# Lining a Bacterial Hexapeptide Protein's Strand Edges: A Residue-by-Residue Tutorial

The surface covered here belongs to a bacterial transferase hexapeptide protein (six repeat-containing protein). It is made of exposed β-strands near the start of the chain, joined by a glycine-rich, charged loop. The binder is a 77-residue minibinder that lays two of its own strands along this surface.

Target sequence: MHLSTGPEGRLVLGERVFLNSGVVVSAQRSIEIGDDCKIGDMTALYDSNFHQIEEGAEVGVAPVRLGRNVWLGRGVVVLPGVTIGDHSVVGAGSVVTAAIPPGVLAAGNPARVLRPLRCSEAFRRR

Starting binder sequence: RKFDLTGFIHYHIDDDGRLFIYDEDGELLFIVDVNVRESELVIERLSKDRLRISDKDGNSVTLDEDTPPGVYKLKKQ

Predicted complex (target, then binder):
């Protein structure tokens, strides 16, 4: 895995967070990963676009936050400003462009909620 | 030797949960001897040239461009 912070960045890793091989987390402003998250191989979390999208626009920078017990599959991309609620799962290869509510399975590019998951408050993935 | 903390700082967590800290050019600056797998890890860029590593219990270490390379532990502040 490869973690980085820009000159004003903040990075929080909760307890028992698992970051698999090739995971990239790069915080220009703030990225927080809650307790018990599992981040699959080659998944990337960025809170900055690094470049203007067009003339006159600012570089997009917005915090990224994962709740507790989130599972990101292999090769997921999480874009700036995304929150992913507690207990949610994001399928392999997904691109997350908008908030994911807690307790759901989401997947795709762009990711969409596919169905709710059965998760008690105390549930933690093996 | 002088360390450049003004750019991106890179981090690696080894199998023992220790935090390795590198400058933008890949030069190893610090090792924070803490088990990050069993504790919350907070990394904060306090300014262009100051970096703080802390846990949920208020233990921390602050590292800057005058801090010698080496191994550091979190302390109650």
């Amino acid at each position: 895995m490869h973690l980085s912070t820009g000159p004003e960045g903040r990075l929080v890793l909760g307890e028992r967070v698992f970051l698999n091989s090739g995971v990239v987390v790069s915080a220009q402003r703030s990225i927080e990963i809650g307790d018990d998250c599992k981040i699959g191989d080659m998944t990337a979390l960025y809170d900055s676009n690094f470049h203007q999208i067009e003339e006159g626009a600012e570089v997009g920078v917005a915090p990224v936050r994962l709740g507790r017990n989130v599972w990101l599959g292999r090769g997921v991309v999480v874009l700036p400003g995304v929150t992913i609620g507690d207990h949610s799962v994001v399928g392999a290869g997904s691109v997350v462009t908008a908030a994911i509510p807690p307790g759901v399975l989401a997947a795709g590019n762009p990711a969409r909620v596919l169905r709710p998951l059965r998760c008690s408050e105390a549930f933690r993935r093996r | 030797r002088k360390f450049d903390l003004t750019g991106f700082i890179h981090y690696h967590i080894d199998d023992d949960g220790r935090l390795f800290i590198y400058d933008e050019d890949g030069e190893l600056l610090f090792i924070v001897d803490v088990n990050v797998r069993e504790s919350e890890l907070v990394i904060e860029r306090l300014s262009k040239d100051r970096l703080r590593i802390s846990d949920k219990d208020g233990n921390s270490v602050t590292l800057d461009e005058d801090t010698p390379p080496g191994v550091y532990k979190l302390k109650k502040q």

On the target, one strand offers His2 to Thr5, a loop runs from Gly6 to Gly9, and a second strand offers Arg10 to Leu13. The binder's first strand, around Tyr11, pairs with the former; its fourth strand, from Leu41 to Arg45, pairs with the latter. Nearby, binder Phe8 sits against target Thr5, Gly6, Gln28 and Phe50.

Nothing here has been tested at the bench: the structures and the effects on binding are all model predictions. Each candidate is compared with the reference, meaning the best design so far, which at first is the starting design.

## The first strand

The opening candidate is G7I+I9K+Y11Q. Binder Gly7 only grazes target Thr5 and Pro7. Ile9 makes a backbone hydrogen bond with Thr5. Tyr11 pairs through its backbone with Leu3, lies against Leu3, Ser4 and Thr5, and hydrogen-bonds to Thr5. Together the replacements are predicted to be severely damaging, so the reference stays. The model cannot place this variant reliably, so no new contacts can be read, and the harm cannot be assigned to any one replacement.

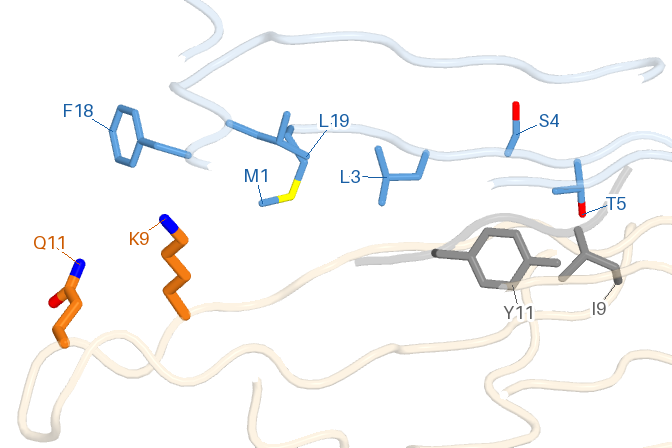
Binder replacements Y11Q and I9K, laid onto the earlier design's pose, with the old side chains gray, the new ones orange and target residues including Leu3, Ser4 and Thr5 blue. The close-ups each come from a single predicted structure, whose polar contacts are dashed; only those that persist from model to model count as bonds in the text.

## The fourth strand and the loop before it

E44F replaces a glutamate that lies against target Arg10. Predicted binding is far weaker, and the reference is kept. Phe44 still touches Arg10, while binder Leu41 loses its side-chain contact with target Leu13 and Glu40 gains one with Gly14. A likely reason is the loss of a negative charge beside a positive one.

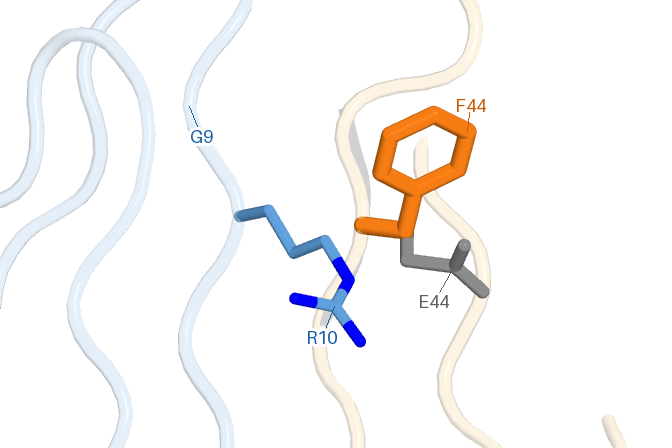
Binder replacement E44F beside target Gly9 and Arg10.

L41W changes a leucine that pairs through its backbone with target Leu13 and also rests its side chain there. The candidate is expected to reduce affinity greatly, and the reference does not change. Trp41 keeps both interactions, so the contacts do not explain the loss; the extra bulk may simply fit poorly.

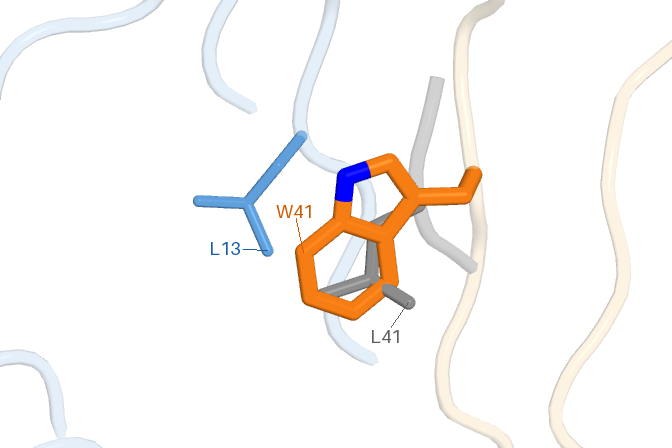
Binder replacement L41W beside target Leu13.

R37Y alters a loop residue whose listed interaction is a backbone hydrogen bond with target Arg16. The replacement is predicted to be tolerated, with no real change, and the reference carries on as it was. Tyr37 makes the same backbone bond, which probably explains why the side chain matters little.

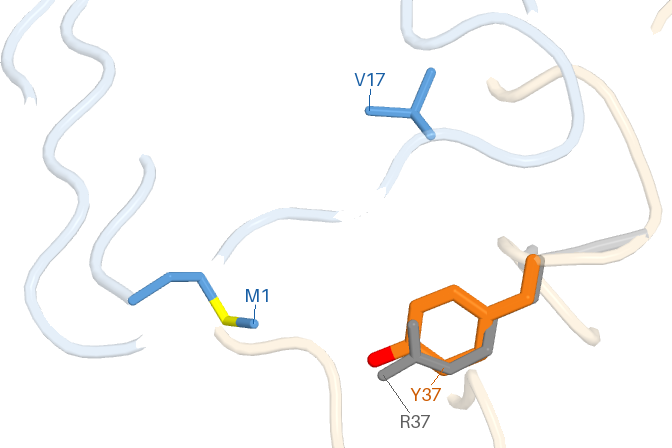
Binder replacement R37Y, with target Met1 and Val17 drawn.

R45F removes an arginine with many roles: its side chain hydrogen-bonds to the backbone of target Thr5 and Gly6 and lies along Thr5 to Gly9, while its own backbone pairs with Gly9. The change is predicted to be very harmful, and Arg45 stays in the reference. Phe45 keeps the backbone bond and touches Gly6, Pro7 and Glu8, but the side-chain hydrogen bonds are gone. Losing a positive, polar group near Glu8 probably costs more than an aromatic ring returns.

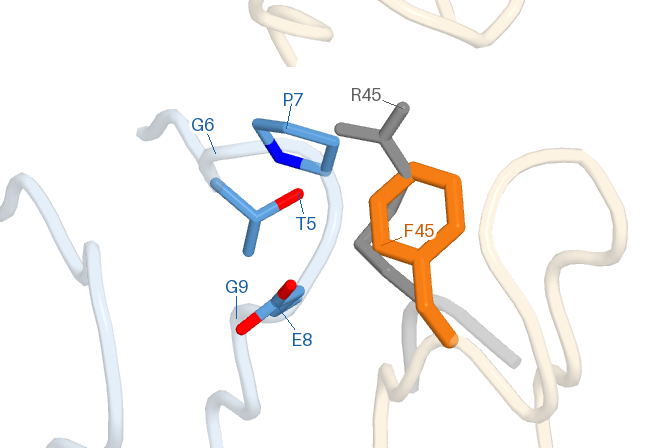
Binder replacement R45F against the target loop from Thr5 to Gly9.

## Along the first strand again

I9F revisits the residue that bonds to target Thr5 through its backbone. It is predicted to be harmless but no improvement, so Ile9 remains in the reference. Phe9 makes the same backbone bond, and that shared interaction may be why one hydrophobic side chain serves as well as the other.

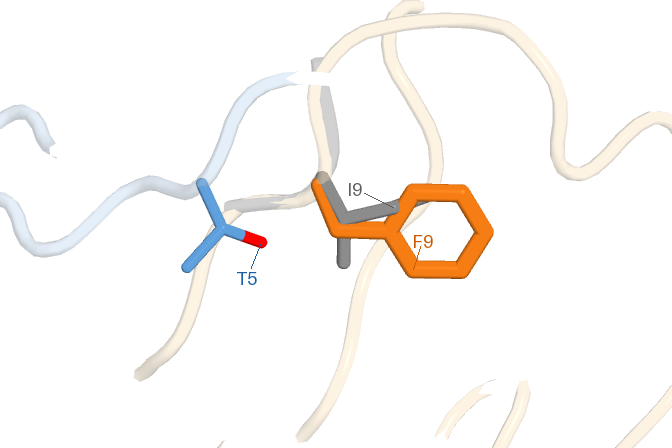
Binder replacement I9F near target Thr5.

Y11Q now appears alone, replacing the tyrosine that touches target Leu3, Ser4 and Thr5. By itself it is predicted to bind far worse, and the reference holds. Gln11 keeps the backbone pairing with Leu3 and a hydrogen bond to Thr5, but its side chain lies against Leu3 only. The missing aromatic surface is the likely cause.

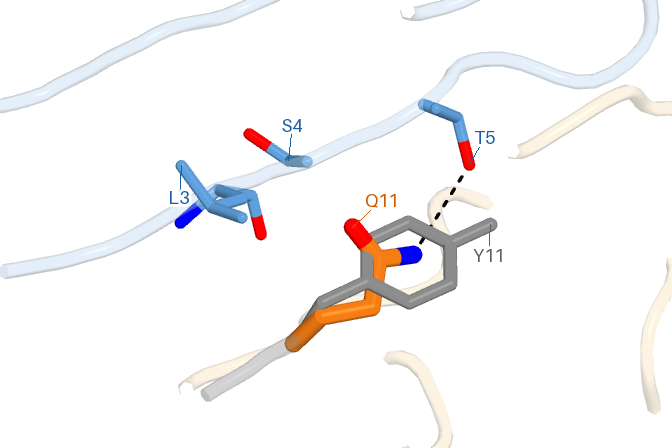
Binder replacement Y11Q beside target Leu3, Ser4 and Thr5.

F8V+Y11F+E44D touches three places at once: Phe8 against target Thr5, Gly6, Gln28 and Phe50; Tyr11 on Leu3 to Thr5; and Glu44 at Arg10. The combination is predicted to be damaging, and none of it is carried forward. Val8 merely brushes Ser4, Thr5 and Gly6. Phe11 keeps its neighbors but loses the hydrogen bond to Thr5, while Asp44 forms a salt bridge with Arg10. The smaller residue 8 and the lost hydroxyl are both plausible culprits, but the trial cannot separate them.

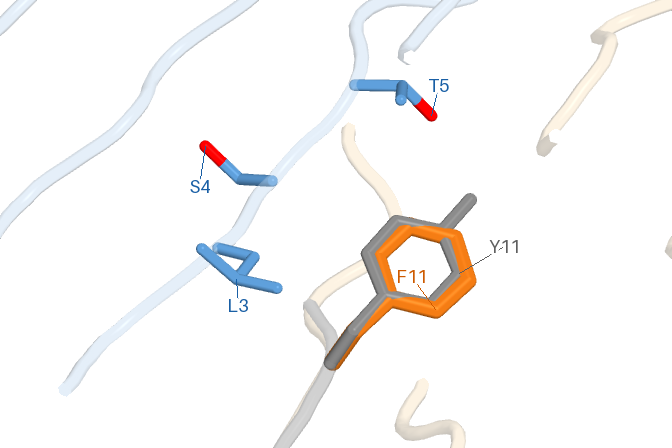
Binder replacement Y11F beside target Leu3, Ser4 and Thr5.

Y11M tests a flexible hydrophobic side chain in place of the same tyrosine. Predicted binding is much weaker, and Tyr11 stays. Met11 retains the backbone bond and lies against Leu3 and Ser4, but loses both contact and hydrogen bond with Thr5. As with glutamine, the absence of an aromatic ring is a reasonable explanation.

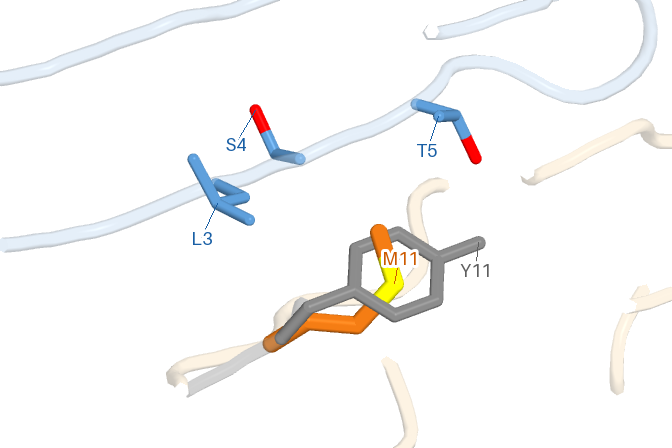
Binder replacement Y11M beside target Leu3, Ser4 and Thr5.

## Strand ends and edges

E38Q+E40I+L41Y reworks the approach to the fourth strand. Glu38 only grazes target Glu15, Glu40 lies against Val12, and Leu41 pairs with and covers Leu13. The trio is predicted to be harmful, leaving the reference in place. Gln38 now touches Arg16 and Ile40 touches Gly14 and Glu15, but Tyr41 keeps only the backbone bond to Leu13, and binder Phe8 loses Gln28. The bulk of Tyr41 may contribute, though the three effects cannot be told apart.

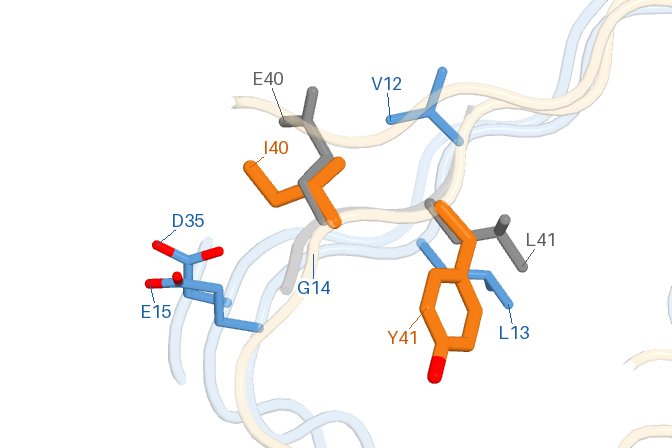
Binder replacements E40I and L41Y near target Val12, Leu13, Gly14, Glu15 and Asp35.

H10N replaces a histidine that hydrogen-bonds to target His2 and lies against His2 and Ser4. The candidate is predicted to be advantageous and becomes the new reference, carrying Asn10. Asn10 touches His2, Leu3 and Ser4 only lightly, so the listed contacts do not explain the gain.

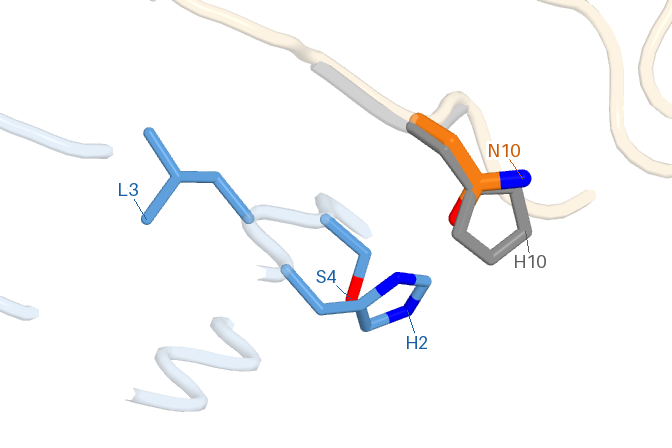
Binder replacement H10N near target His2, Leu3 and Ser4.

L41I returns to the leucine paired with target Leu13. It is expected to enhance affinity, so the reference now holds Ile41 as well as Asn10. The backbone bond remains although the side chain no longer rests on Leu13, and binder Glu40 comes near the like-charged Asp35. Contacts do not account for the improvement; Ile41 does, however, avoid the bulk of an aromatic side chain.

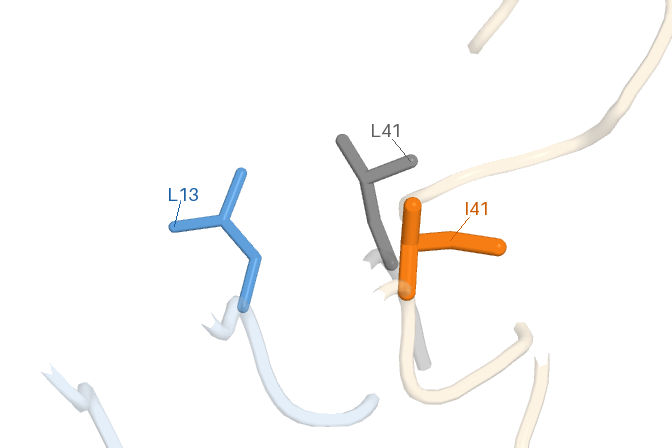
Binder replacement L41I beside target Leu13.

R45Q keeps a polar side chain but gives up the charge of Arg45, which in this reference also hydrogen-bonds to the side chain of target Thr5. It is predicted to bind worse, and Arg45 is retained. Gln45 still bonds to Thr5 and pairs through its backbone with Glu8 and Gly9, but it loses the side-chain bonds to the backbone of Thr5 and Gly6. Its shorter, uncharged side chain is the probable weakness.

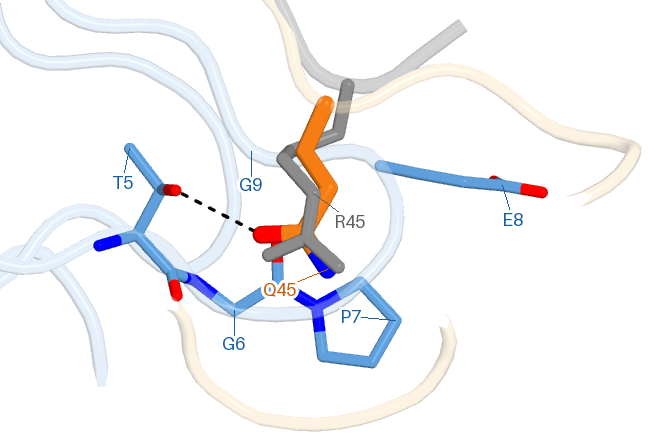
Binder replacement R45Q against the target loop from Thr5 to Gly9.

## The aromatic corner

F8W+I9L+S39T enlarges the ring that touches target Thr5, Gly6, Gln28 and Phe50, swaps the residue bonded to Thr5 through its backbone, and alters Ser39, which grazes Leu13, Gly14 and Glu15. The set is predicted to be helpful, and all three replacements enter the reference. Trp8 keeps the old contacts and adds Ser4, Ser26 and Ala27; Leu9 and Thr39 interact much as their predecessors did. The larger aromatic surface is the most visible change, but its share of the gain is not isolated.

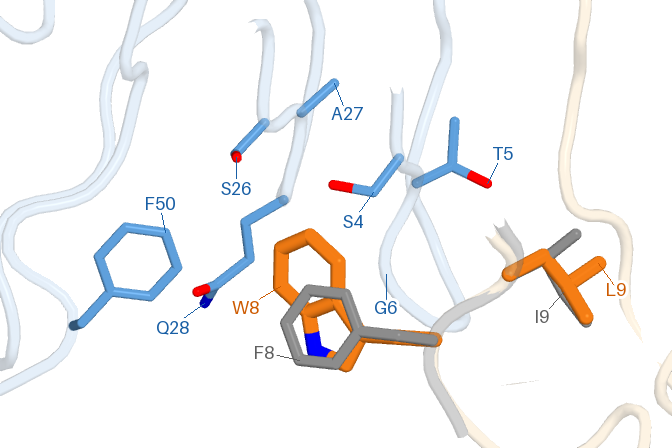
Binder replacements F8W and I9L near target residues including Thr5, Gly6, Ser26, Ala27, Gln28 and Phe50.

## The fourth strand in its new setting

E44F is tried again, now in the improved reference, where Glu44 still lies against target Arg10. It is again predicted to be damaging, and Glu44 stays. Phe44 touches Arg10 as before, which again suggests that contact alone does not make up for the missing negative charge.

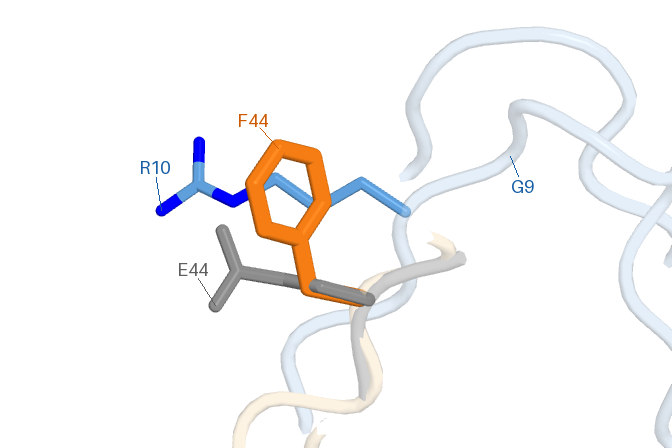
Binder replacement E44F beside target Gly9 and Arg10, in the updated reference.

E38D shortens an acidic side chain that only skims target Glu15. Predicted binding is essentially unchanged, and Glu38 remains in the reference. Asp38 skims Glu15 in the same way; with the charge preserved and so little contact at stake, a neutral result is unsurprising.

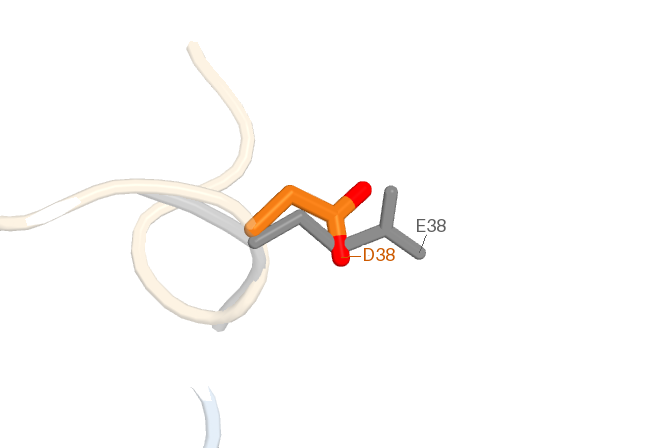
Binder replacement E38D, with no target residue close enough to be drawn.

E44W puts a still larger aromatic side chain opposite target Arg10. It is predicted to be harmful, so the reference keeps its glutamate. Trp44 does lie against Arg10, but like Phe44 it carries no negative charge, the likeliest shared fault.

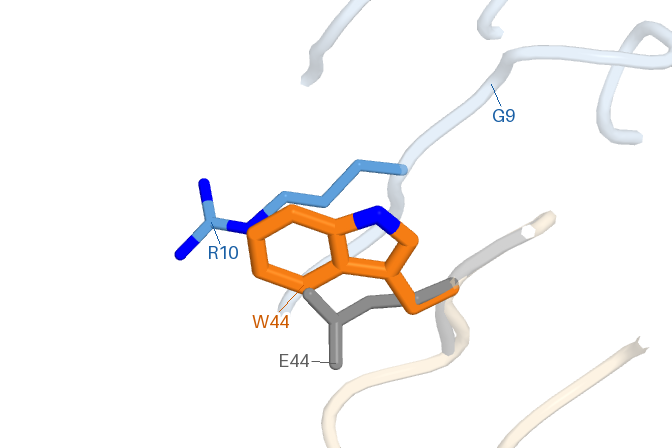
Binder replacement E44W beside target Gly9 and Arg10.

R45W trades the arginine on the target's Thr5 to Gly9 loop for a broad aromatic. The candidate is expected to reduce affinity, and Arg45 is kept. Trp45 preserves hydrogen bonds to Thr5 and to the backbone of Gly6, and still covers Gly6 to Gly9, but no longer lies against Thr5. The missing positive charge near Glu8 is a plausible reason, common to every replacement tried here.

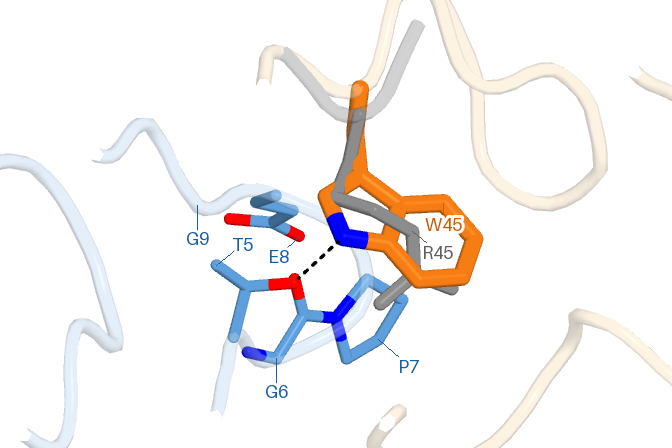
Binder replacement R45W against the target loop from Thr5 to Gly9.

V42A trims a valine that rests on target Val12. The replacement is predicted to be tolerated, without gain, so Val42 stays. Ala42 only brushes Leu11 and Val12, while Glu44 gains a salt bridge with Arg10, which may offset the lost hydrophobic contact.

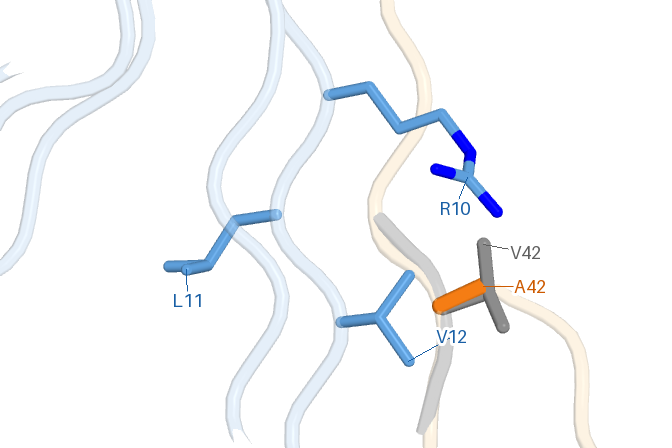
Binder replacement V42A near target Arg10, Leu11 and Val12.

## The assembled interface

The best design overall is the reference that combines H10N, L41I and F8W+I9L+S39T. It is predicted to bind far better than the starting design, with a confidently modelled interface in which Asn10 hydrogen-bonds to target His2.

Final binder sequence: RKFDLTGWLNYHIDDDGRLFIYDEDGELLFIVDVNVRETEIVIERLSKDRLRISDKDGNSVTLDEDTPPGVYKLKKQ

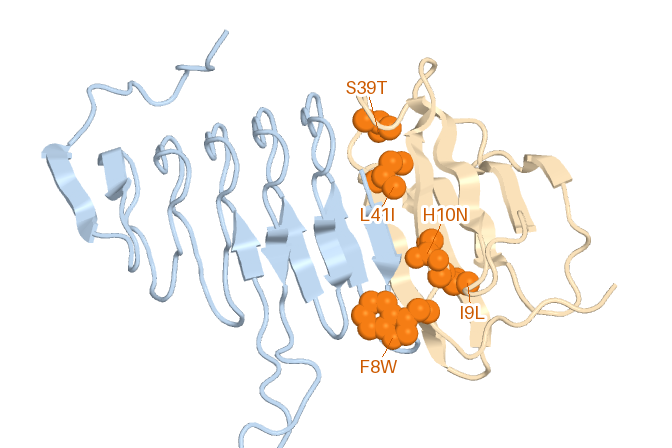
The whole final complex, with the target pale blue, the binder pale orange and the side chains that differ from the start shown as orange spheres.

## What this target wants from a binder

The predictions favor two binder strands that keep their backbone pairing with target Leu3 and Thr5 on one side and Leu11, Leu13 and Gly9 on the other. On that frame, position 11 should be tyrosine: glutamine and methionine are each predicted to be very costly, and phenylalanine appears only in a losing combination. Position 45 should be arginine, since phenylalanine, glutamine and tryptophan all fall short at the Thr5 to Gly9 loop. Position 44 should keep its acid facing Arg10, and large aromatics there are best avoided.

Position 41 favors isoleucine over leucine and disfavors tryptophan; tyrosine is doubtful, having been tried only alongside other changes. Position 10 favors asparagine over histidine, for reasons the contacts leave open. A large aromatic at position 8 looks promising, but tryptophan's benefit is shared with I9L and S39T. Position 9 accepts phenylalanine in place of isoleucine, whereas lysine is untested on its own.

Positions 37, 38 and 42 tolerate the single replacements tried, so they offer room for other design needs. The broader lesson is that more contact does not guarantee better predicted binding: charge beside Arg10 and Glu8, and an aromatic ring beside Leu3 to Thr5, appear to matter more than contact alone.